Q: What is the target?

A: A transcription elongation factor from Verrucomicrobium, possibly just one domain of it.

Q: Where does the binder sit? These are the sequences.

Target: MNKEAVIQEIIAALTAQVEAYHRAARDAYAAATDPGSRAENKYDTRSLEASYLARGQAMRVAETEEALVAYRALRCRPLEAGEPAALGALVQLTGPEGVSCYFLGPTAGGTEVQHEGREILVITPSSPLGQLLVGAKVGSQVVLPGGRSGQRSQVVAVL

Starting binder: SEEKLREYQRVVRATVEELREALRRARSDEEKERIIERYKRRLDRILLYFYPGYSRLYPEFRQ

Structure prediction before any mutation:
């Protein structure tokens, strides 16, 4: 598992997401303002409403661009053996349902990437799962949210 | 965030419903035009409140 390569996969995923959100915003605006789709009445509020809802999609673009800035600026040093998980760590766990991989990132929680055939989920330290993993070390046992009562997962790598 | 976008959408929809009610009570085309312009300005303020940098991202979107 190469942490720098995982960070580059996150950047690539966010870059594709920005492009998709730009396309969605432009498509929604074009549809909302298309003369061929407008009602015949200049007082038709449906086109006005759709146009302002389409403009709201810009919030997704802005947030994702801010995330890209954060990940491009991210400086992640190699962790020493026994060092606890913190912001910038890649955490691997094993449990009843198999192996789980998480990246503790500054933002963009919920982003999923593939690396060496393995899915990695970006989480933030402030999220419920992030709060459980911050401070965890190899050998730590945690109860993941949404798991069955009493099921434990074990941290097997902190990178 | 998605939560902020959902709030924006709720406020826009509520504002347009208010506009629809005002248009139903209007008695002339001249009055309807004034109502629409008033509500467009209100919608613009709502957009800028939720996203101050909007016009820099999409200068090509027309009013």

A: The site is mostly helical, running from the target's Lys42 and Tyr43 past Tyr52 and Leu53 to Arg60 and Glu63. The minibinder meets it with two helices and a tail. All structures and outcomes here are computed, with no experimental confirmation.

Q: As a first step, does E33D give the target a stronger partner?

A: No, an equivalent one is predicted. In the binder's second helix, the shorter aspartate keeps the salt bridge to target Lys42 and trades packing against target Tyr43 for a hydrogen bond. The start remains the working design.

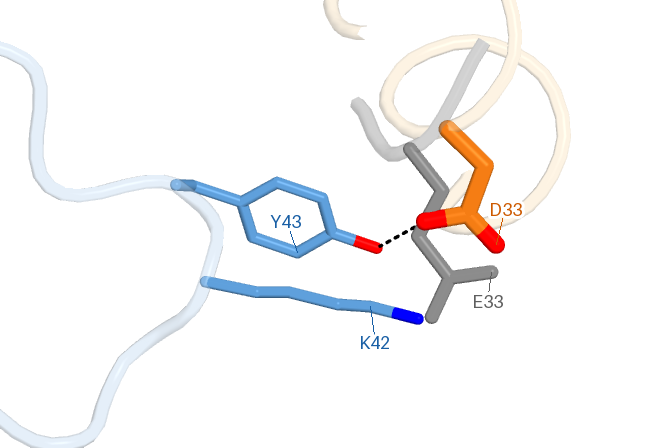
E33D beside target Lys42 and Tyr43, with the old side chain gray, the new one orange and target residues blue. Throughout, dashed lines are the polar contacts of just the one model drawn; the text follows the consensus of the predictions, so the two can differ.

Q: Does the L47I/R62K variant hold on more tightly?

A: Seemingly not; its modelled grip stays similar. Isoleucine, in the second helix, lies against target Arg55 as leucine does. At the tail's tip, lysine keeps a backbone hydrogen bond to target Tyr29 but loses the one to Arg55. Neither replacement is kept.

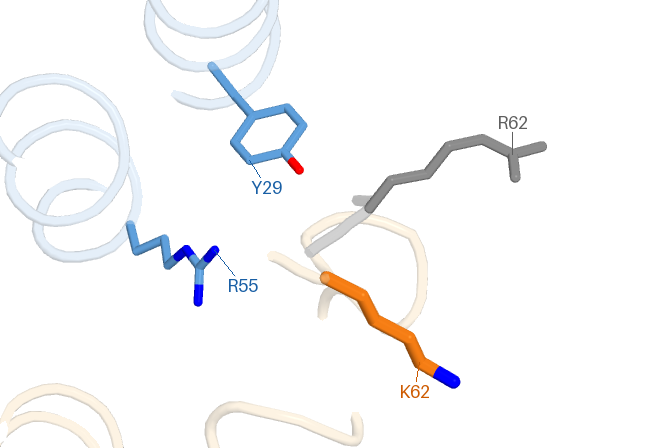
R62K with target Tyr29 and Arg55.

Q: Is V16E/L43V worth pursuing?

A: No, it is predicted to bind worse. Glu16, in the binder's first helix, gains a hydrogen bond to target Thr45 but brings negative charge close to target Glu49, and binder Arg20 loses its polar bonds to both. The smaller Val43, in the second helix, no longer reaches target Leu48. Repulsion or lost packing could be responsible.

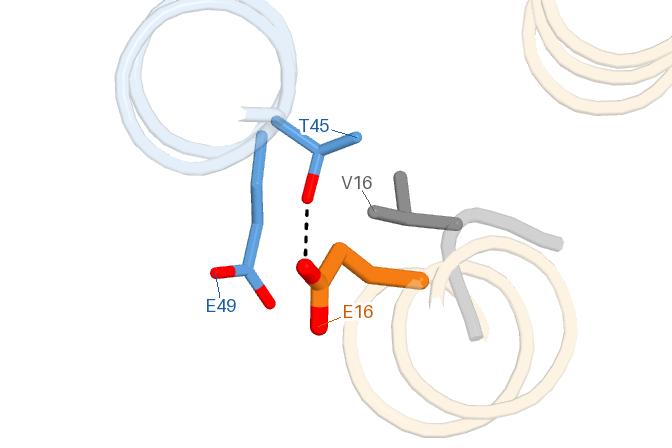
V16E with target Thr45 and Glu49.

Q: Does V16L retain less affinity than the working design?

A: No, its computed affinity is about the same. Leucine keeps valine's contact with target Glu49 and extends to Thr45. A larger nonpolar residue fits without evident benefit, so valine stays.

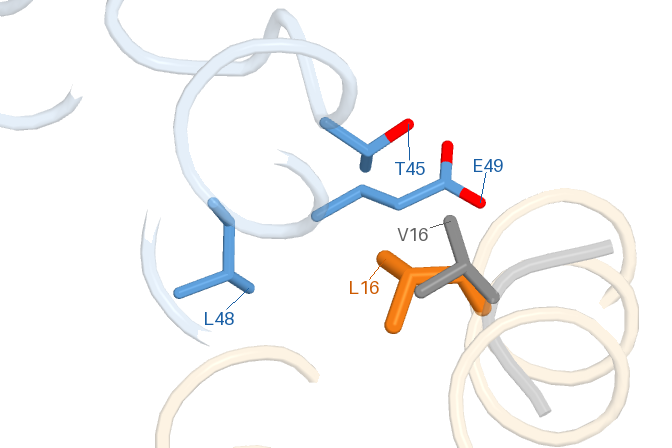
V16L with target Thr45, Leu48 and Glu49.

Q: Could K32R/Y51F boost binding?

A: No, predicted binding stays level. Arginine, like lysine, rests against target Tyr43. In the tail, phenylalanine lacks tyrosine's hydroxyl and spreads from target Met59 onto Ala58 and Ala62. The pair is set aside.

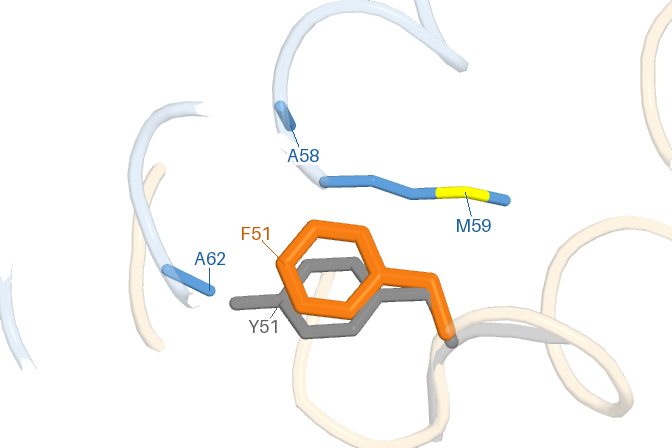
Y51F with target Ala58, Met59 and Ala62.

Q: Would I regret ordering L47F/Y51L?

A: Not really; modelled binding is essentially unchanged. The binder's Phe47 still meets target Arg55, while its Leu51 keeps target Met59 and adds Ala58. Both positions seem to accept different large hydrophobic residues, but the working design stands.

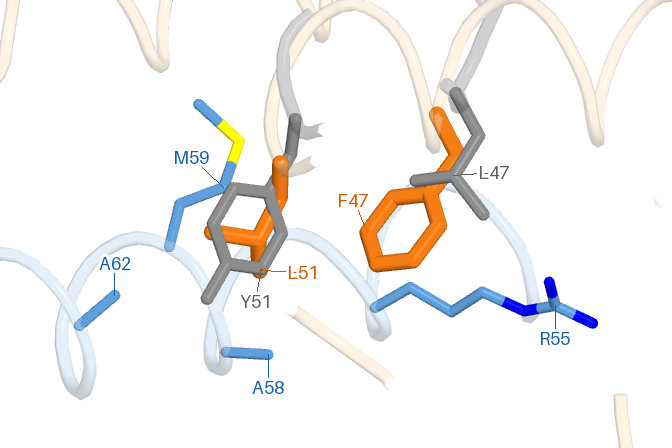
L47F/Y51L with target Arg55, Ala58, Met59 and Ala62.

Q: Does L43M/L57Y make a stronger partner?

A: No, a comparable one in the predictions. Methionine preserves leucine's packing with target Leu48 and Tyr52. The tail's new tyrosine keeps target Ala62 and exchanges Val61 for Met59, while binder Arg62 loses its backbone hydrogen bonds. Nothing carries forward.

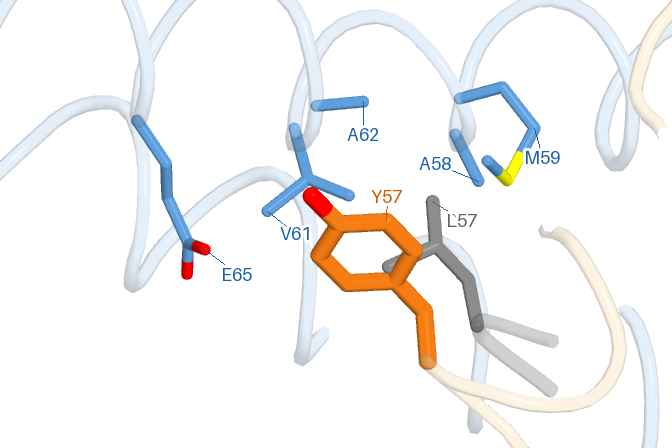
L57Y with target Ala58, Met59, Val61, Ala62 and Glu65.

Q: Does L5F tighten the binder's hold?

A: Seemingly yes; predicted binding improves. Leucine, early in the first helix, lies over target Gly56 and Arg60, and phenylalanine also covers Gln57. Glycine has no side chain, so it plausibly leaves room for a flat ring against the helix. Nearby, binder Glu2 gains a hydrogen bond to target Tyr21, and binder Lys4 a salt bridge to target Glu63. This becomes the working design.

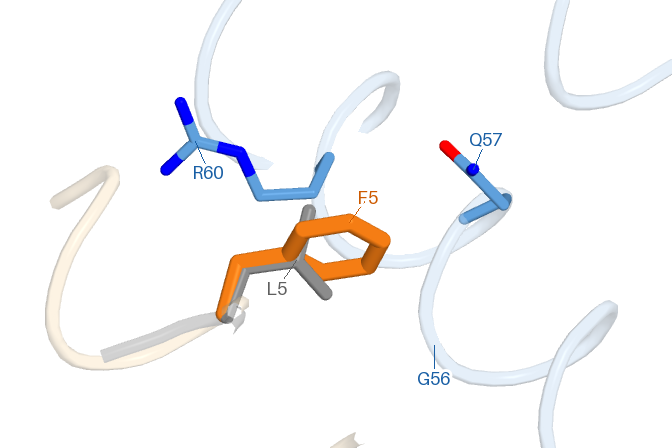
L5F with target Gly56, Gln57 and Arg60, the old binder overlaid on the new pose.

Q: Is F5R/V16N worth taking further?

A: No, it is expected to bind far worse. Arginine leaves target Gly56 and Gln57 and, despite a salt bridge to Glu63, puts positive charge beside Arg60. The new bonds from binder Glu2 and Lys4 disappear. Asparagine still touches target Glu49, though it is more polar than valine. Losing the ring is a plausible cause, but this pair cannot isolate it.

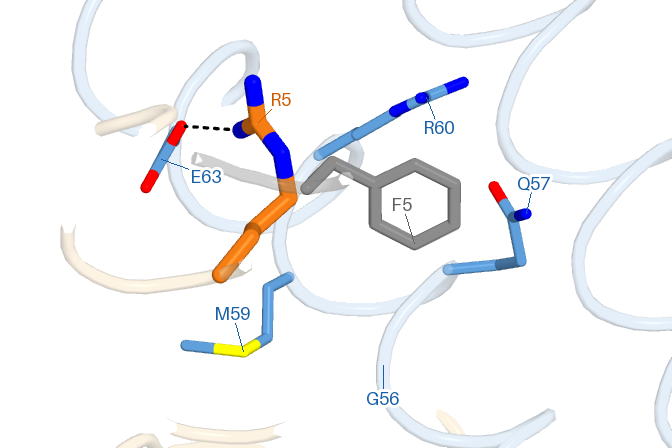
F5R with target Gly56, Gln57, Met59, Arg60 and Glu63.

Q: Does I36N/L47A retain less affinity?

A: Yes, the computed affinity falls. Asparagine, in the second helix, still meets target Tyr43 but offers its ring a polar surface in place of isoleucine's hydrocarbon. Alanine only grazes target Tyr52 and Arg55, giving up leucine's packing on the latter. Either could weaken the interface.

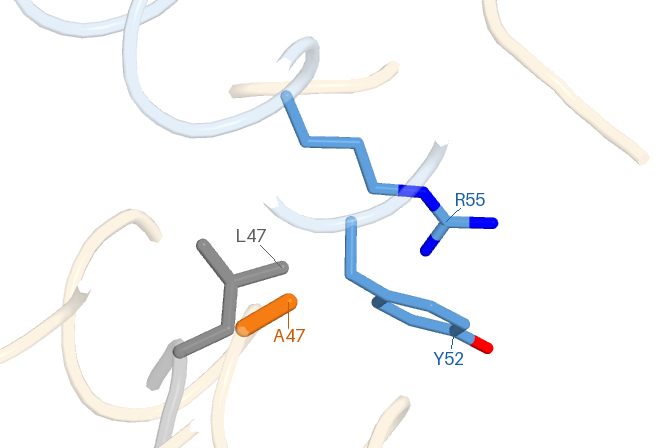
L47A with target Tyr52 and Arg55.

Q: Could Y8T/F61D strengthen binding?

A: Yes, the predictions favor it. Binder Tyr8, in the first helix, covers target Tyr52 and Gly56 and hydrogen-bonds to the Tyr52 backbone, whereas threonine makes no lasting contact. In the tail, phenylalanine only brushes target Arg55, and aspartate has no stable partner. Neither new side chain explains the gain directly. The helices may settle better, since binder Leu47 now reaches target Tyr52 and Met59, and binder Arg13 regains target Leu53. Both replacements join L5F in the working design.

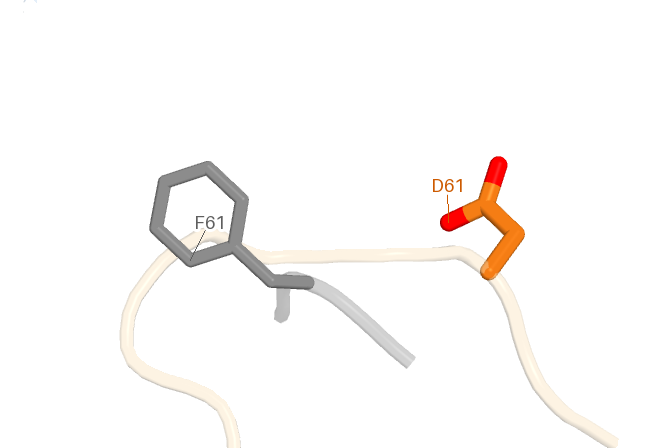
F61D, with the old binder overlaid on the new pose and no target residue near enough to draw.

Q: Is V12Y an order I'd regret?

A: Probably; predicted binding gets much worse. Both valine and tyrosine, midway along the first helix, contact target Tyr52 and Leu53, but the packing just gained by binder Arg13 and Leu47 vanishes. The bulky ring may wedge the surfaces apart.

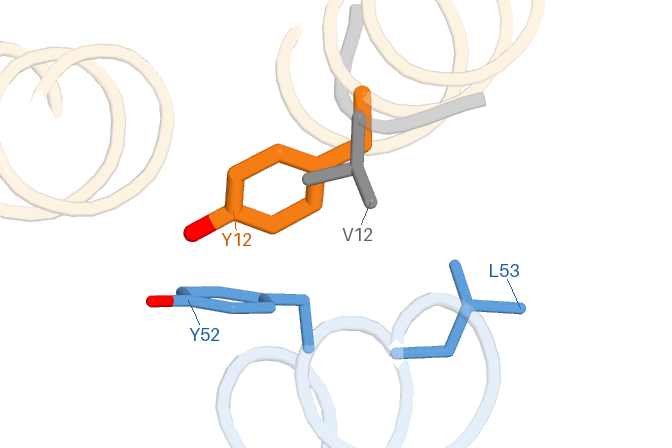
V12Y with target Tyr52 and Leu53.

Q: Does L47M give a stronger partner than the working design?

A: No, the modelled strength is equivalent. Methionine keeps leucine's contacts with target Tyr52 and Arg55 but drops Met59. Another long hydrophobic chain apparently suffices, and leucine stays.

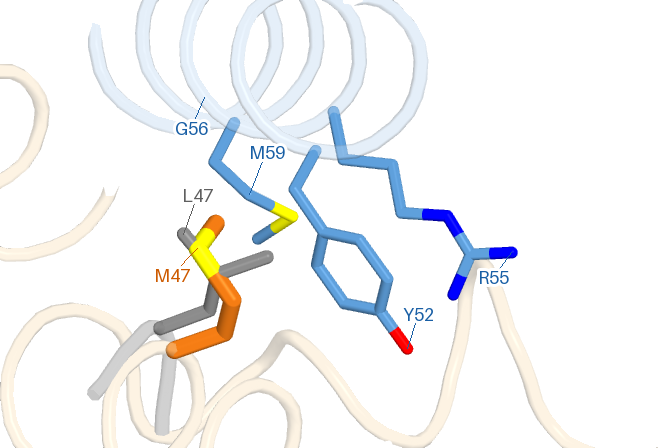
L47M with target Tyr52, Arg55, Gly56 and Met59.

Q: Does the Y54L variant grip more tightly?

A: Seemingly not; its computed grip is similar. In the tail, leucine keeps tyrosine's packing against target Met59, Ala62 and Glu63 but loses Glu66, hydrogen bond included. That bond appears dispensable, though the replacement is not adopted.

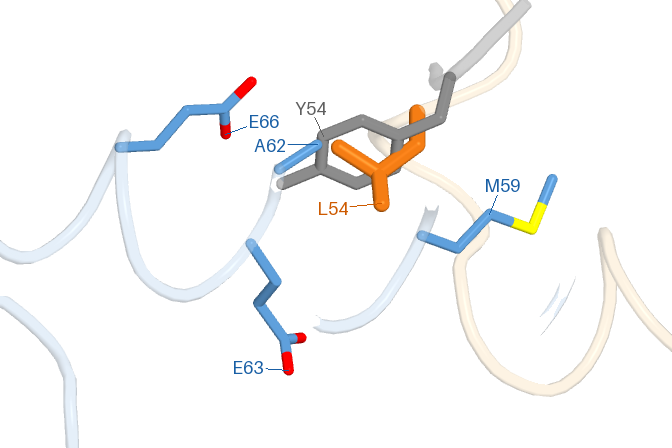
Y54L with target Met59, Ala62, Glu63 and Glu66.

Q: Is E2W/F5E worth pursuing for binding?

A: No, it binds far worse in the predictions. Tryptophan touches target Gln17 and Arg60 but forfeits glutamate's salt bridge to Arg60 and hydrogen bond to Tyr21. Binder Glu5 reaches target Tyr21 and hydrogen-bonds to Gln57, yet abandons the ring's packing over Gly56 and Arg60. Both losses may matter.

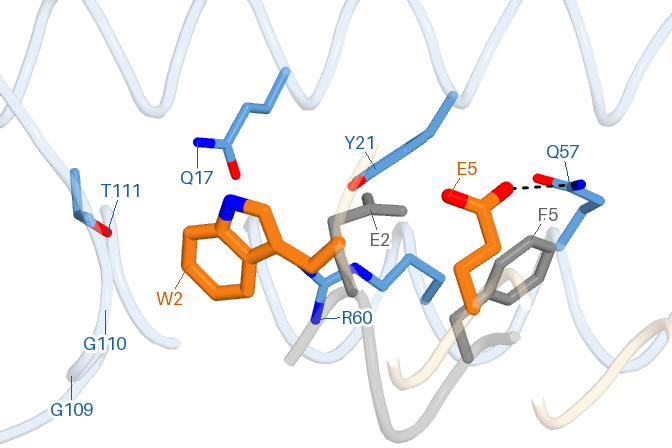
E2W/F5E with target Gln17, Tyr21, Gln57, Arg60, Gly109, Gly110 and Thr111.

Q: Does E33R/L43Q keep less affinity?

A: Yes, far less is predicted. The variant has no reliable placement, so its contacts are unknown. Arginine reverses the charge that pairs with target Lys42, and glutamine makes a hydrophobic contact with target Tyr52 polar. Either could plausibly disrupt binding.

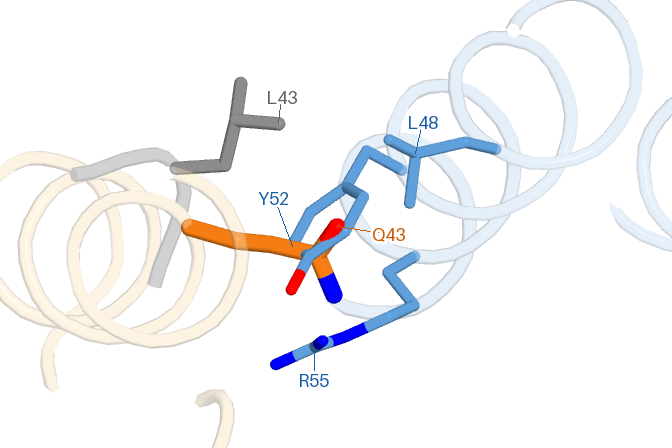
L43Q with target Leu48, Tyr52 and Arg55, the variant overlaid on the earlier design's pose.

Q: Could R20H/D29S boost binding?

A: No, it is expected to stay level. Histidine gives up arginine's salt bridge to target Glu49 and hydrogen bond to Thr45. Serine, early in the second helix, scarcely reaches target Tyr43, losing aspartate's packing and backbone hydrogen bond. These contacts seem less important than they look. The working design is unchanged.

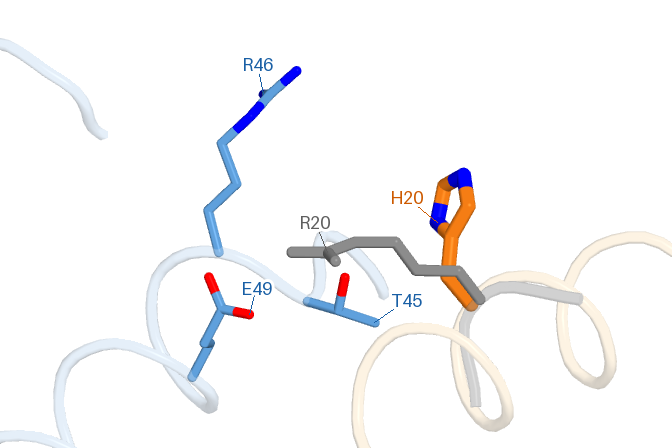
R20H with target Thr45, Arg46 and Glu49.

Q: Would I regret ordering E60I?

A: Not really; predicted binding hardly moves. The tail's glutamate only skims target Ser51 and Arg55, and isoleucine finds no consistent contact. With so little to lose or gain there, glutamate stays.

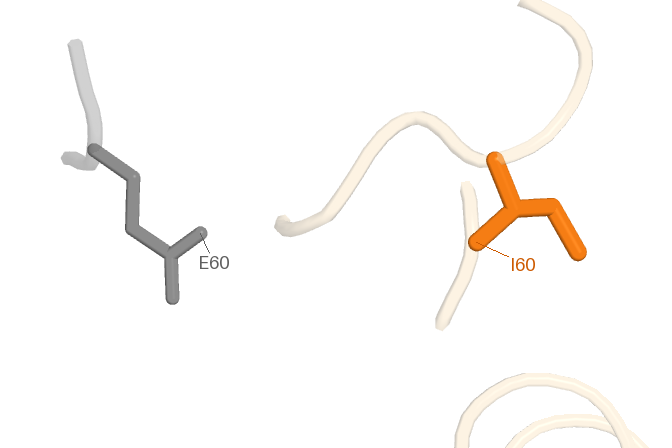
E60I, with the old binder overlaid on the new pose and no target residue near enough to draw.

Q: Does D29E/L47A give the target a stronger partner?

A: No, a much weaker one is predicted. Glutamate keeps aspartate's contacts with target Tyr43 and adds a hydrogen bond. Alanine loses leucine's packing against target Tyr52 and Arg55 and hardly reaches Met59. The resulting gap is the likelier cause, consistent with I36N/L47A, although L47A never appears alone.

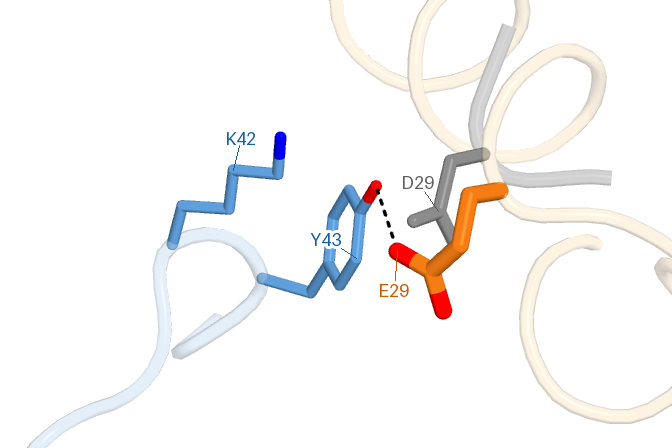
D29E with target Lys42 and Tyr43.

Q: Which design comes out best overall?

A: The one carrying L5F/Y8T/F61D. It is predicted to bind far better than the start, with a confidently modelled interface.

Final binder: SEEKFRETQRVVRATVEELREALRRARSDEEKERIIERYKRRLDRILLYFYPGYSRLYPEDRQ

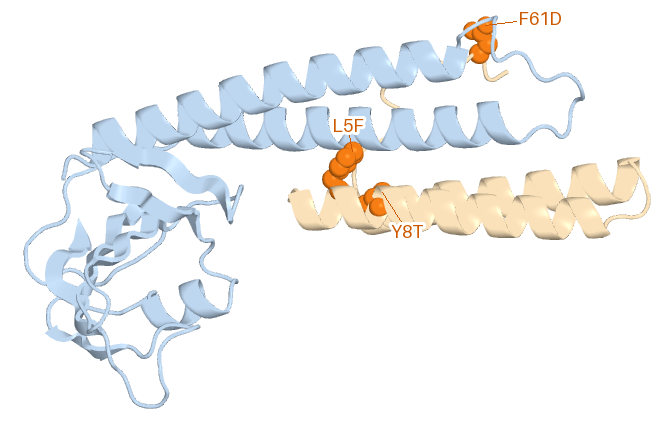
The final complex, with the target pale blue, the binder pale orange and side chains that differ from the start as orange spheres.

Q: What does this target want from a binder?

A: The predictions favor hydrophobic side chains sized to fit along its helix. On the binder, that means phenylalanine at 5 over target Gly56, Gln57 and Arg60, compact valine at 12 against target Tyr52 and Leu53, and a large nonpolar residue at 47 beside target Arg55. Paired replacements also suggest keeping binder positions 16, 36 and 43 nonpolar, with acids at 2 and 33 facing target Arg60 and Lys42. Threonine at 8 and aspartate at 61 are favored together, though neither holds a steady contact, and the tail is otherwise fairly tolerant.

The clearest thing to avoid is tyrosine at binder position 12. Charge at 5, alanine at 47, and like charges facing target Glu49 or Lys42 also accompany weaker predicted binding, though always alongside a second replacement.